# Side-chain recognition in a minibinder for a DUF6309 family protein

The target is a DUF6309 family protein from Nocardiopsaceae.

Target sequence: MKTIATVTPDDVLRRFRATHPVSDEVSRRTNEYAEGILDLASRQLGGTWHRVALDREDVLATVLPWHTGEGGELVLVDPEGTTVADAVDTLSSWEGRYIESNPVCWGKLAWHAAADPSPVFLSSSAVDHPYYERLERTDALTHLDGLHRMLAWALWGRLPDGPRLEAYVAGPL

Starting binder sequence: MITRKEKSQLSREIKKAVKKAANGEISVDELIEELKKVLEYLEKNDPNTKSGKALIKTLKAIIATLEKGKEENQ

Folding the sequences together gives this model.
């Protein structure tokens, strides 16, 4: 991971909005939820953010919090969390079962496999929120927004050897 | 009605198309069109079985998700 700059919460929010356009009510509410999590991280972790460049190892080691699916029987990330690397192994072990039970989530993976990369938003420690409260790891970069992007890049071989993936990290490095 | 082997082959074709799009070999538009051809095939050949209906529903959700991603990034 290469640190590029210290940035403000306003800089992060502008970058988030620039890369998360709103086309309908669903995307508006999804963005509002994510912005709420970013604001929470700003408030809880001292109001400092870092613009960084991630490599493959940085992304694979990132902690994913509890991710509730589409009501299917396959839960990708339990409340204790997992790394991107372990979640990719889990997805691979399920073969075609995930696409059947979670077709919208799988469609997001396919979209991000094909789309130009956009920044992900992380924290240096877990935030105080129900989706993070049971995490077993608190000493790694933790996902705030960008789960499907990171998983898609890992699944379809788009993670770079050098630090080239734009990300924003709330809290001290 | 289509067989289990044919459904498995369709799944592999979908994953291959996504890989091609990820590699830049086809565009997102071309990926969506390939998936729509699979959907048309299913609607014509297996629309009324439980497994056919489930696969059609799944594929419609995937296509809608891809189209929304494309729309939001234009």
């Amino acid at each position: 991971m290469k640190t590029i700059a210290t940035v403000t919460p306003d800089d992060v929010l502008r970058r988030f909005r620039a890369t998360h356009p709103v086309s309908d009510e669903v995307s508006r509410r999804t963005n509002e939820y994510a912005e709420g999590i970013l604001d929470l991280a700003s408030r809880q972790l001292g109001g400092t953010w870092h613009r960084v460049a991630l490599d493959r190892e940085d992304v694979l080691a990132t902690v994913l919090p509890w991710h509730t699916g589409e009501g299917g029987e396959l839960v990708l990330v339990d409340p204790e969390g997992t790394t991107v690397a372990d979640a990719v192994d889990t997805l691979s072990s399920w073969e075609g079962r995930y696409i059947e039970s979670n077709p919208v989530c799988w469609g997001k993976l396919a979209w991000h496999a094909a789309a130009d990369p956009s920044p992900v938003f992380l924290s240096s420690s877990a935030v105080d929120h129900p989706y993070y409260e049971r995490l077993e790891r608190t000493d790694a970069l933790t996902h705030l927004d960008g789960l499907h992007r990171m998983l898609a890049w890992a699944l379809w071989g788009r993670l770079p050897d050098g630090p080239r993936l734009e990300a924003y990290v709330a809290g001290p490095l | 009605m289509i067989t289990r082997k044919e459904k498995s082959q369709l799944s592999r074709e979908i994953k291959k198309a996504v890989k091609k799009a990820a590699n830049g070999e086809i565009s997102v538009d071309e990926l969506i069109e390939e998936l729509k051809k699979v959907l048309e095939y299913l609607e014509k050949n297996d629309p009324n079985t439980k497994s056919g209906k489930a696969l059609i529903k799944t594929l419609k959700a995937i296509i809608a998700t891809l189209e929304k991603g494309k729309e939001e990034n234009q």

None of these binders has been made or tested; all structures and binding effects are computed predictions.

## 1. V18T, L66V and E72F

In the starting binder, V18 in helix 1 packs against the target's W106, A110 and W156. In helix 3, L66 rests on target A110 and W111, while E72 hydrogen-bonds to target S23 and S27, close to the like-charged D24. Following V18T, L66V and E72F, the binder is predicted to bind far more weakly. The starting design remains the parent, the best design so far.

T18 loses target W106, V66 reaches only target G107, and F72 lies against target P21 and S23 without hydrogen bonds. New contacts from binder K7 and K15 apparently cannot compensate. Thinner tryptophan packing and the lost polar bonds are both plausible causes.

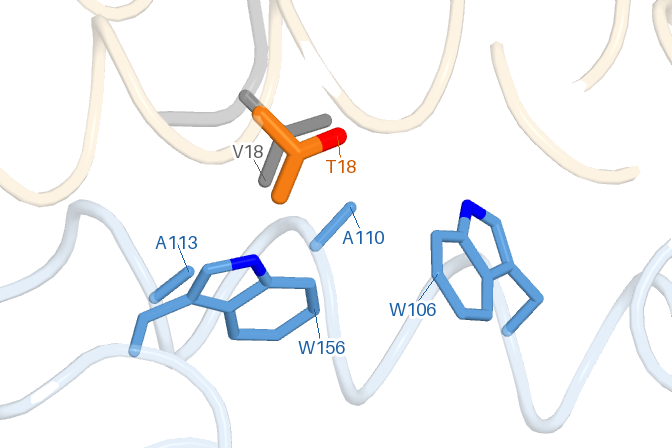
V18T beside target W106, A110, A113 and W156, with the old side chain gray, the new one orange and target residues blue. The close-ups each come from a single predicted structure, whose polar contacts are dashed; a bond that most other predictions lack is treated as absent in the text.

## 2. T65Q and E72K

Binder T65, in helix 3, sits against the target's G107 and K108, and E72 bonds to the two target serines. With T65Q and E72K in place, the mutant is predicted to fall far short of the parent, which is kept.

No reliable pose emerges, so new contacts cannot be assigned. Glutamine may be too long for a position so near the target helix, and lysine cannot accept hydrogen bonds as glutamate does.

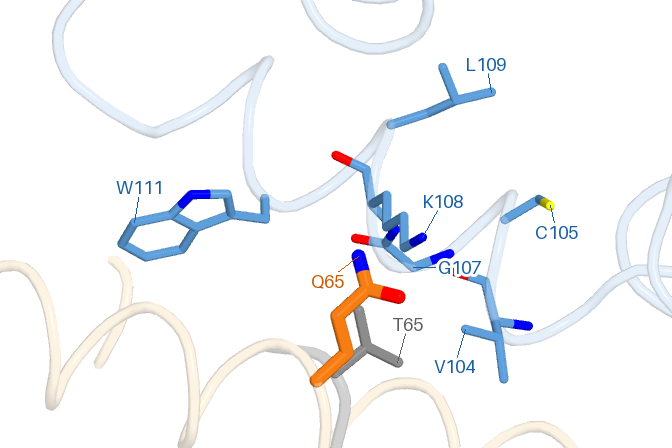
T65Q, with the mutant laid onto the parent's pose, near target V104, C105, G107, K108, L109 and W111.

## 3. K15E and G69E

Binder K15, in helix 1, only grazes the target's E95, G96, W106 and W156, and G69, in helix 3, brushes target W111. The computed effect of K15E and G69E on target engagement is an improvement, and this mutant becomes the parent.

E15 remains marginal, but E69 now packs against target W111. Replacing glycine supplies a side chain to cover the indole ring and may also steady the helix. This is the likelier source of the gain, although neither mutation is examined alone.

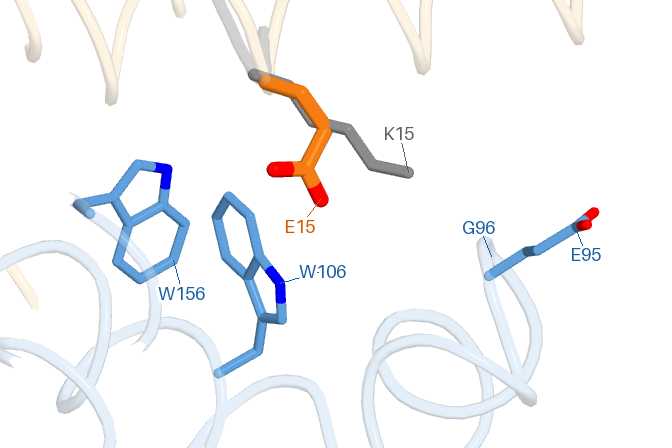
K15E with target E95, G96, W106 and W156.

## 4. S11K and E15H

In binder helix 1, S11 has no lasting contact with the target, and E15 skims target W106 and W156. In terms of predicted binding, S11K and E15H make the mutant superior to the parent, and both are carried forward.

K11 packs against target E100 and forms a salt bridge with it. H15 packs and hydrogen-bonds against target W156, and binder K19 gains a hydrogen bond to that tryptophan's backbone. Two underused positions now engage the target, and either or both may account for the gain.

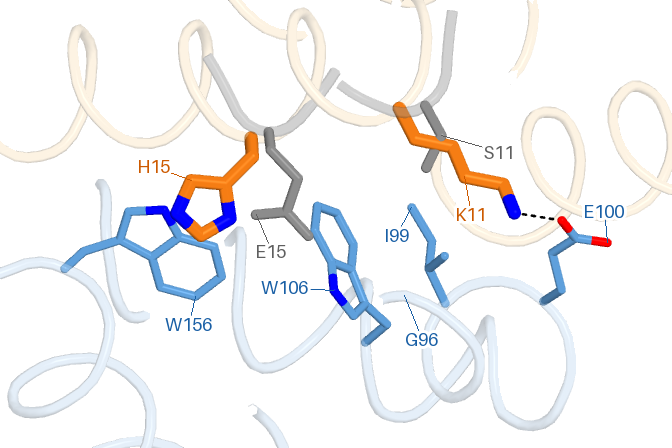
S11K and E15H with target G96, I99, E100, W106 and W156.

## 5. I14M, K19Q and K70Y

Each of these binder residues meets a target tryptophan: I14 packs on W106, K19 packs on W156 and bonds to its backbone, and K70, in helix 3, lies against W111. For I14M, K19Q and K70Y, the predicted change in binding is an increase, making this mutant the parent.

The new residues keep the same partners, while binder I62 loses contact with target I99, so the contacts do not explain the gain. Flexible methionine or aromatic tyrosine may simply fit its tryptophan better.

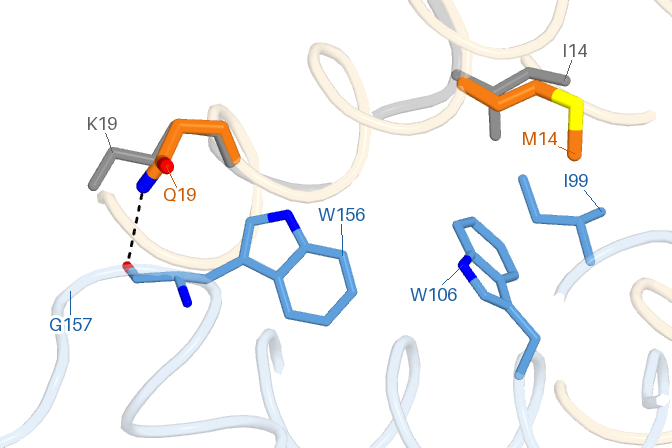
K19Q and I14M with target I99, W106, W156 and G157.

## 6. A54R and N73H

In binder helix 3, A54 makes no consistent target contact, and N73 packs against target W111. Following A54R and N73H, the binder is expected to bind about as strongly as before, and the parent stays.

R54 forms a salt bridge with target E100, and H73 touches target P21 as well as W111. Since binder K11 already pairs with E100, a further positive charge may have little to add.

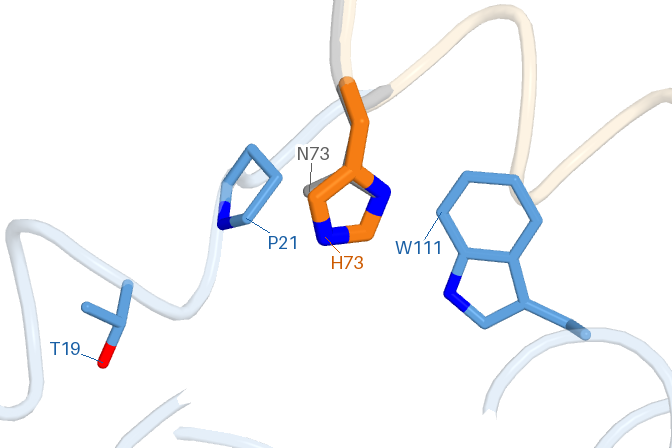
N73H with target T19, P21 and W111.

## 7. H15F and A61Y

Binder H15 packs against target W156 and shares a backbone hydrogen bond with it; A61, in helix 3, touches target P103. With H15F and A61Y in place, the mutant appears in the model to match the parent, and neither is adopted.

F15 preserves both interactions, suggesting that a flat ring serves here without histidine's nitrogens. Y61 still meets only target P103, so its extra bulk finds no new partner.

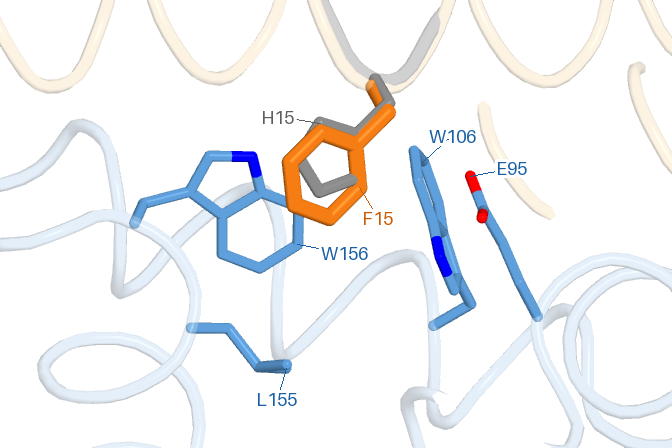
H15F with target E95, W106, L155 and W156.

## 8. A54R, T65V and N73H

The parent's A54 has no regular target partner, T65 contacts target G107 and K108, and N73 leans on target W111. Predicted engagement with A54R, T65V and N73H is comparable to that of the parent, which is retained.

R54 and H73 repeat their contacts from mutant 6, V65 additionally reaches target V104, and binder L55 meets target E100. Only T65V separates the two mutants, so threonine's hydroxyl seems dispensable when a similarly shaped side chain takes its place.

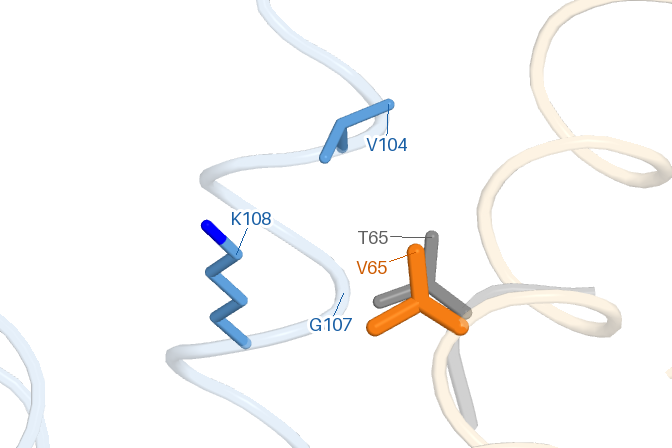
T65V with target V104, G107 and K108.

## 9. E30Q and T65V

Binder E30, in helix 2, forms no persistent target contact, while T65 faces target G107 and K108. As far as modelled binding goes, E30Q and T65V leave the mutant on par with the parent, and both are set aside.

Q30 stays out of the interface, and V65 again adds target V104. This supports the view that either small, branched residue suits position 65.

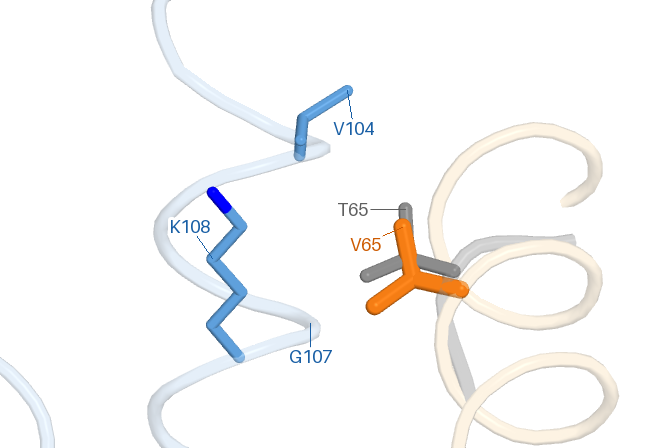
T65V beside target V104, G107 and K108.

## 10. K11N, V18I and E69W

Binder K11 packs along target G96, I99 and E100, bonding to the G96 backbone and pairing with the E100 charge. V18 sits among target W106, A110 and W156, and E69 covers target W111. The computed change for K11N, V18I and E69W is a large decrease in binding, so the parent stands.

The short N11 loses both polar links and most of its packing. I18 keeps valine's partners, but binder M14 loses target W106, possibly through crowding. W69 spreads across target K108, W111 and H112. The losses in helix 1 offer an explanation, though the bulky tryptophan may also contribute.

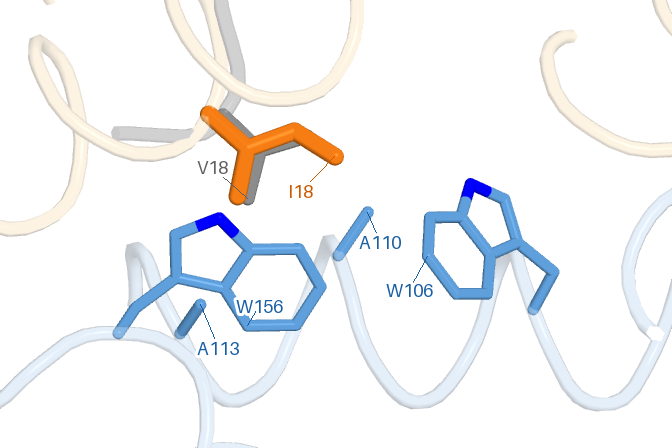
V18I with target W106, A110, A113 and W156.

## 11. H15F, L31K and E69W

Binder H15 engages target W156, L31 in helix 2 just reaches target A114, and E69 rests on target W111. Following H15F, L31K and E69W, predicted binding is much weaker, and the mutant is discarded.

F15 keeps its contacts, K31 bonds to the target's A110 backbone, and W69 again spans target K108, W111 and H112. However, binder A21 and A22 lose target A114 and R158, respectively. Because H15F is tolerated in mutant 7, suspicion falls on a charge replacing leucine or on the large ring at 69.

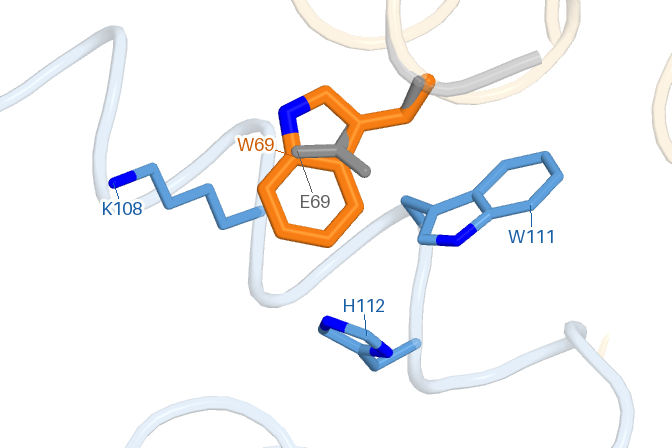
E69W with target K108, W111 and H112.

## 12. K11Y and L66F

Binder K11 lies along target G96, I99 and E100, with a salt bridge to the last, and L66 packs on target A110 and W111. Carrying K11Y and L66F, the mutant is predicted to roughly equal the parent, which remains in place.

Y11 covers the same three residues and hydrogen-bonds to target E100. F66 keeps leucine's partners, although binder V18 loses target W106 and binder A22 loses target A113. Set beside asparagine, tyrosine suggests that position 11 needs reach and a hydrogen-bond donor more than a formal charge.

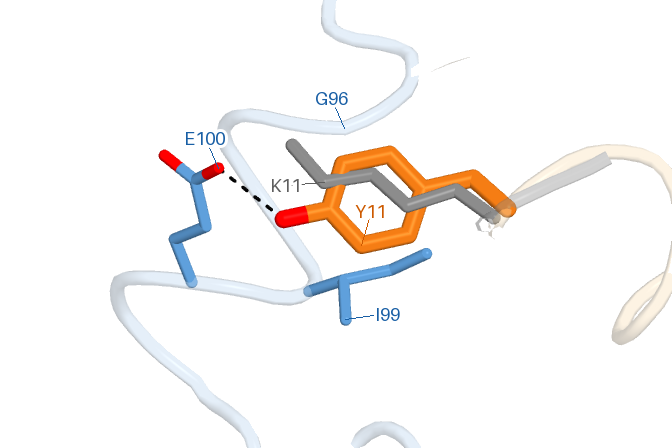
K11Y with target G96, I99 and E100.

## 13. Q19K and N73Q

Binder Q19 packs against target W156 and bonds to its backbone, and N73 touches target W111. The modelled effect of Q19K and N73Q on engagement is negligible, and the parent is unchanged.

Both replacements preserve these contacts. Lysine and glutamine each offer a carbon chain tipped by a donor, which probably makes them interchangeable at 19. The gain in mutant 5 therefore more likely comes from I14M, K70Y or both.

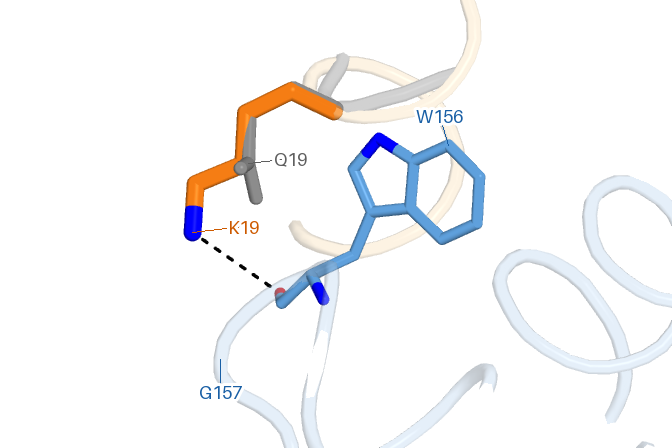
Q19K with target W156 and G157.

## 14. V18I, A21P and E69F

In binder helix 1, V18 contacts target W106, A110 and W156, and A21 meets target A114; in helix 3, E69 lies on target W111. For predicted binding, V18I, A21P and E69F make the mutant far inferior, and the parent is kept.

I18 retains its partners and F69 adds target K108, but P21 hardly reaches target A114. Binder K11 loses target I99, M14 loses target W106, and H15 loses its backbone bond with target W156. Proline lacks the amide hydrogen a helix uses and may distort helix 1. Yet V18I and an aromatic residue at 69 also appear in mutant 10, so the cause is unresolved.

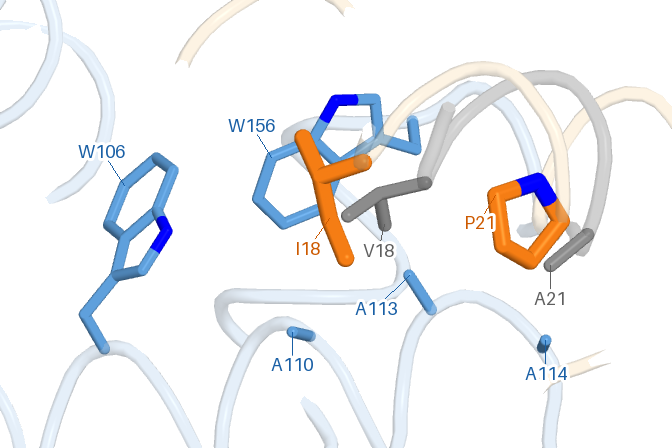
V18I and A21P with target W106, A110, A113, A114 and W156.

## 15. I62K and K68H

In binder helix 3, I62 packs against target P103 and W106, and K68 forms a salt bridge with target D24. The predicted change for I62K and K68H is a steep drop in binding, so neither is retained.

The model cannot place this mutant with confidence. Lysine at 62 would push a charge into a nonpolar patch, and the shorter, mostly neutral histidine would be a poor partner for target D24. Either could undermine the complex.

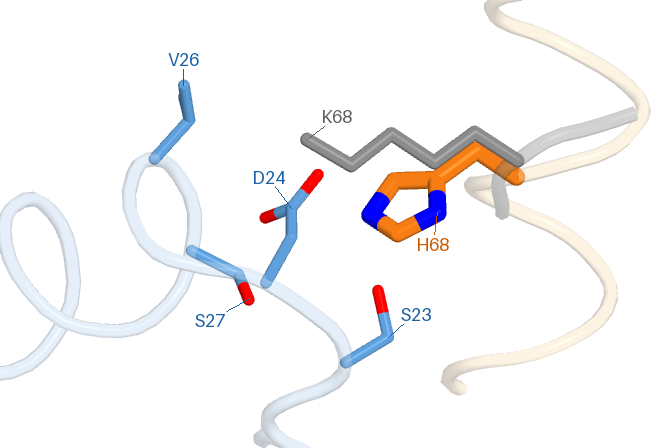
K68H, with the mutant laid onto the parent's pose, near target S23, D24, V26 and S27.

## 16. T65D, L66F and E69N

Binder T65 contacts target G107 and K108, L66 contacts target A110 and W111, and E69 also meets W111. Following T65D, L66F and E69N, the binder is expected to bind more weakly, and the parent stays.

D65 holds no steady contact, despite threonine's former place beside target K108. F66 and N69 keep their partners and binder I62 gains target G107, but binder V18, A22 and A61 lose target W106, A113 and P103, respectively. The first two losses also accompany L66F in the neutral mutant 12. This points toward aspartate, which is costly to bury, although E69N may share responsibility.

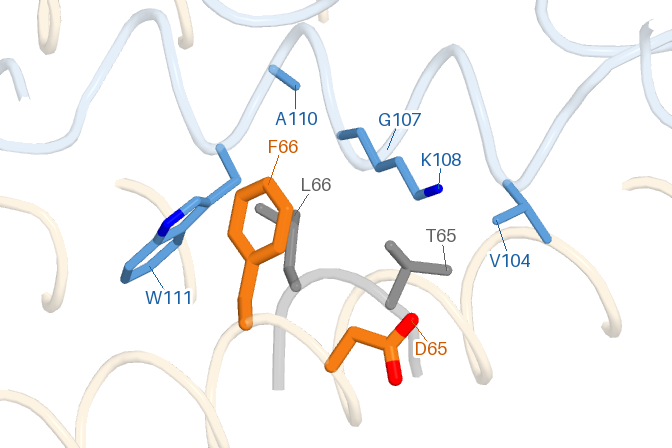
L66F and T65D with target V104, G107, K108, A110 and W111.

## 17. A22D, L66M and E72F

Binder A22, in helix 1, packs against target A113 and R158, and L66 against target A110 and W111. E72 touches target P21 and S23 and bonds to target S23 and S27. With A22D, L66M and E72F in place, the mutant is predicted to underperform the parent by a wide margin and is dropped.

No dependable pose is obtained. Aspartate may not fit the space alanine occupies, even with target R158 nearby, and phenylalanine cannot supply glutamate's hydrogen bonds. L66M is the most conservative change, but its effect cannot be separated.

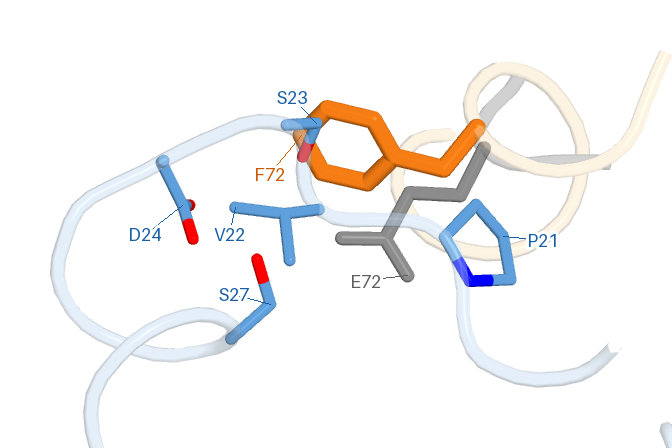
E72F, with the mutant laid onto the parent's pose, near target P21, V22, S23, D24 and S27.

## 18. K68R, E69K and E72P

Toward the end of binder helix 3, K68 pairs with target D24, E69 packs on target W111, and E72 bonds to target S23 and S27. Computed engagement with K68R, E69K and E72P is reduced, and the parent is retained.

K69 still meets target W111, but R68 and P72 make no lasting contacts, and binder N73 loses W111. Proline may disrupt the end of the helix, which would explain why arginine misses the salt bridge despite keeping the positive charge.

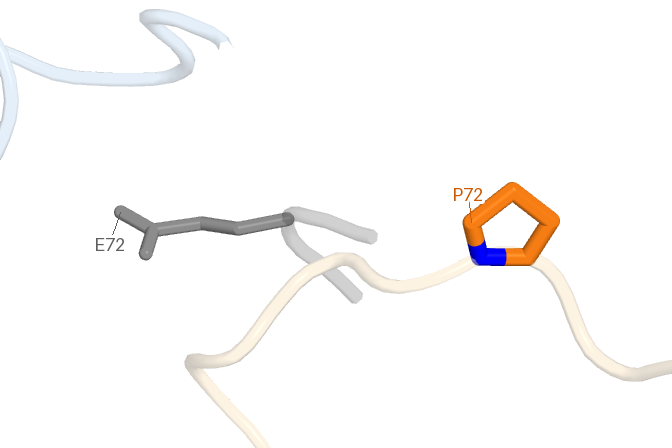
E72P, with the parent binder laid onto the mutant's pose and no target residue close enough to be drawn.

## The final design

The best design is mutant 5, which differs from the start by S11K, I14M, K15H, K19Q, G69E and K70Y. It is predicted to bind far better than the starting binder, with a confidently modelled interface.

Final binder sequence: MITRKEKSQLKREMHKAVQKAANGEISVDELIEELKKVLEYLEKNDPNTKSGKALIKTLKAIIATLEKEYEENQ

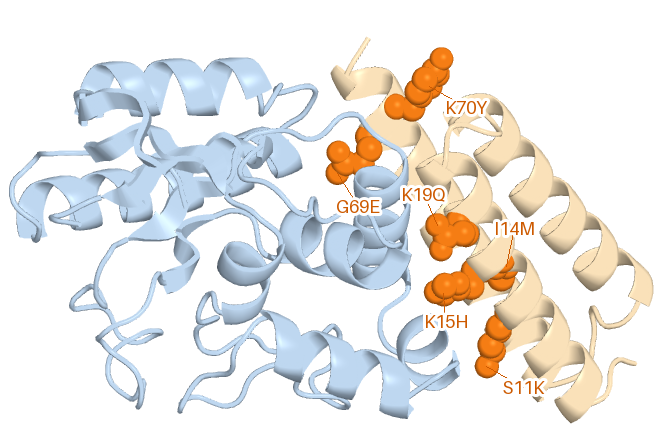
The whole final complex, with the target pale blue, the binder pale orange and side chains that differ from the start shown as orange spheres.

## What the target wants

The predictions favor a binder whose first and third helices cover three target tryptophans. Binder M14, V18 and I62 provide nonpolar packing on target W106, while V28, L66, E69, Y70 and N73 surround target W111. Target W156 is suited by a ring at binder position 15 and glutamine or lysine at 19.

Close approaches favor compact binder residues: alanine at 21 and 22, valine at 18, and threonine or valine at 65. Polar contacts flank this core. Binder position 11 suits a long donor, lysine or tyrosine, directed at target E100. Binder K68 pairs with target D24, and E72 bonds to target S23 and S27; every mutant replacing E72 is predicted to bind more weakly, despite the nearby like charge.

The predictions argue against charges at binder positions 22, 31, 62 and 65, proline at 21 or 72, shortening 11 or 66, and large aromatic residues at 69. These warnings all come from combined mutations and remain inferences. Extra contacts from binder positions 54, 65 and 73 bring no predicted gain, so preserving the tryptophan packing and its flanking polar bonds appears to matter more than enlarging the interface.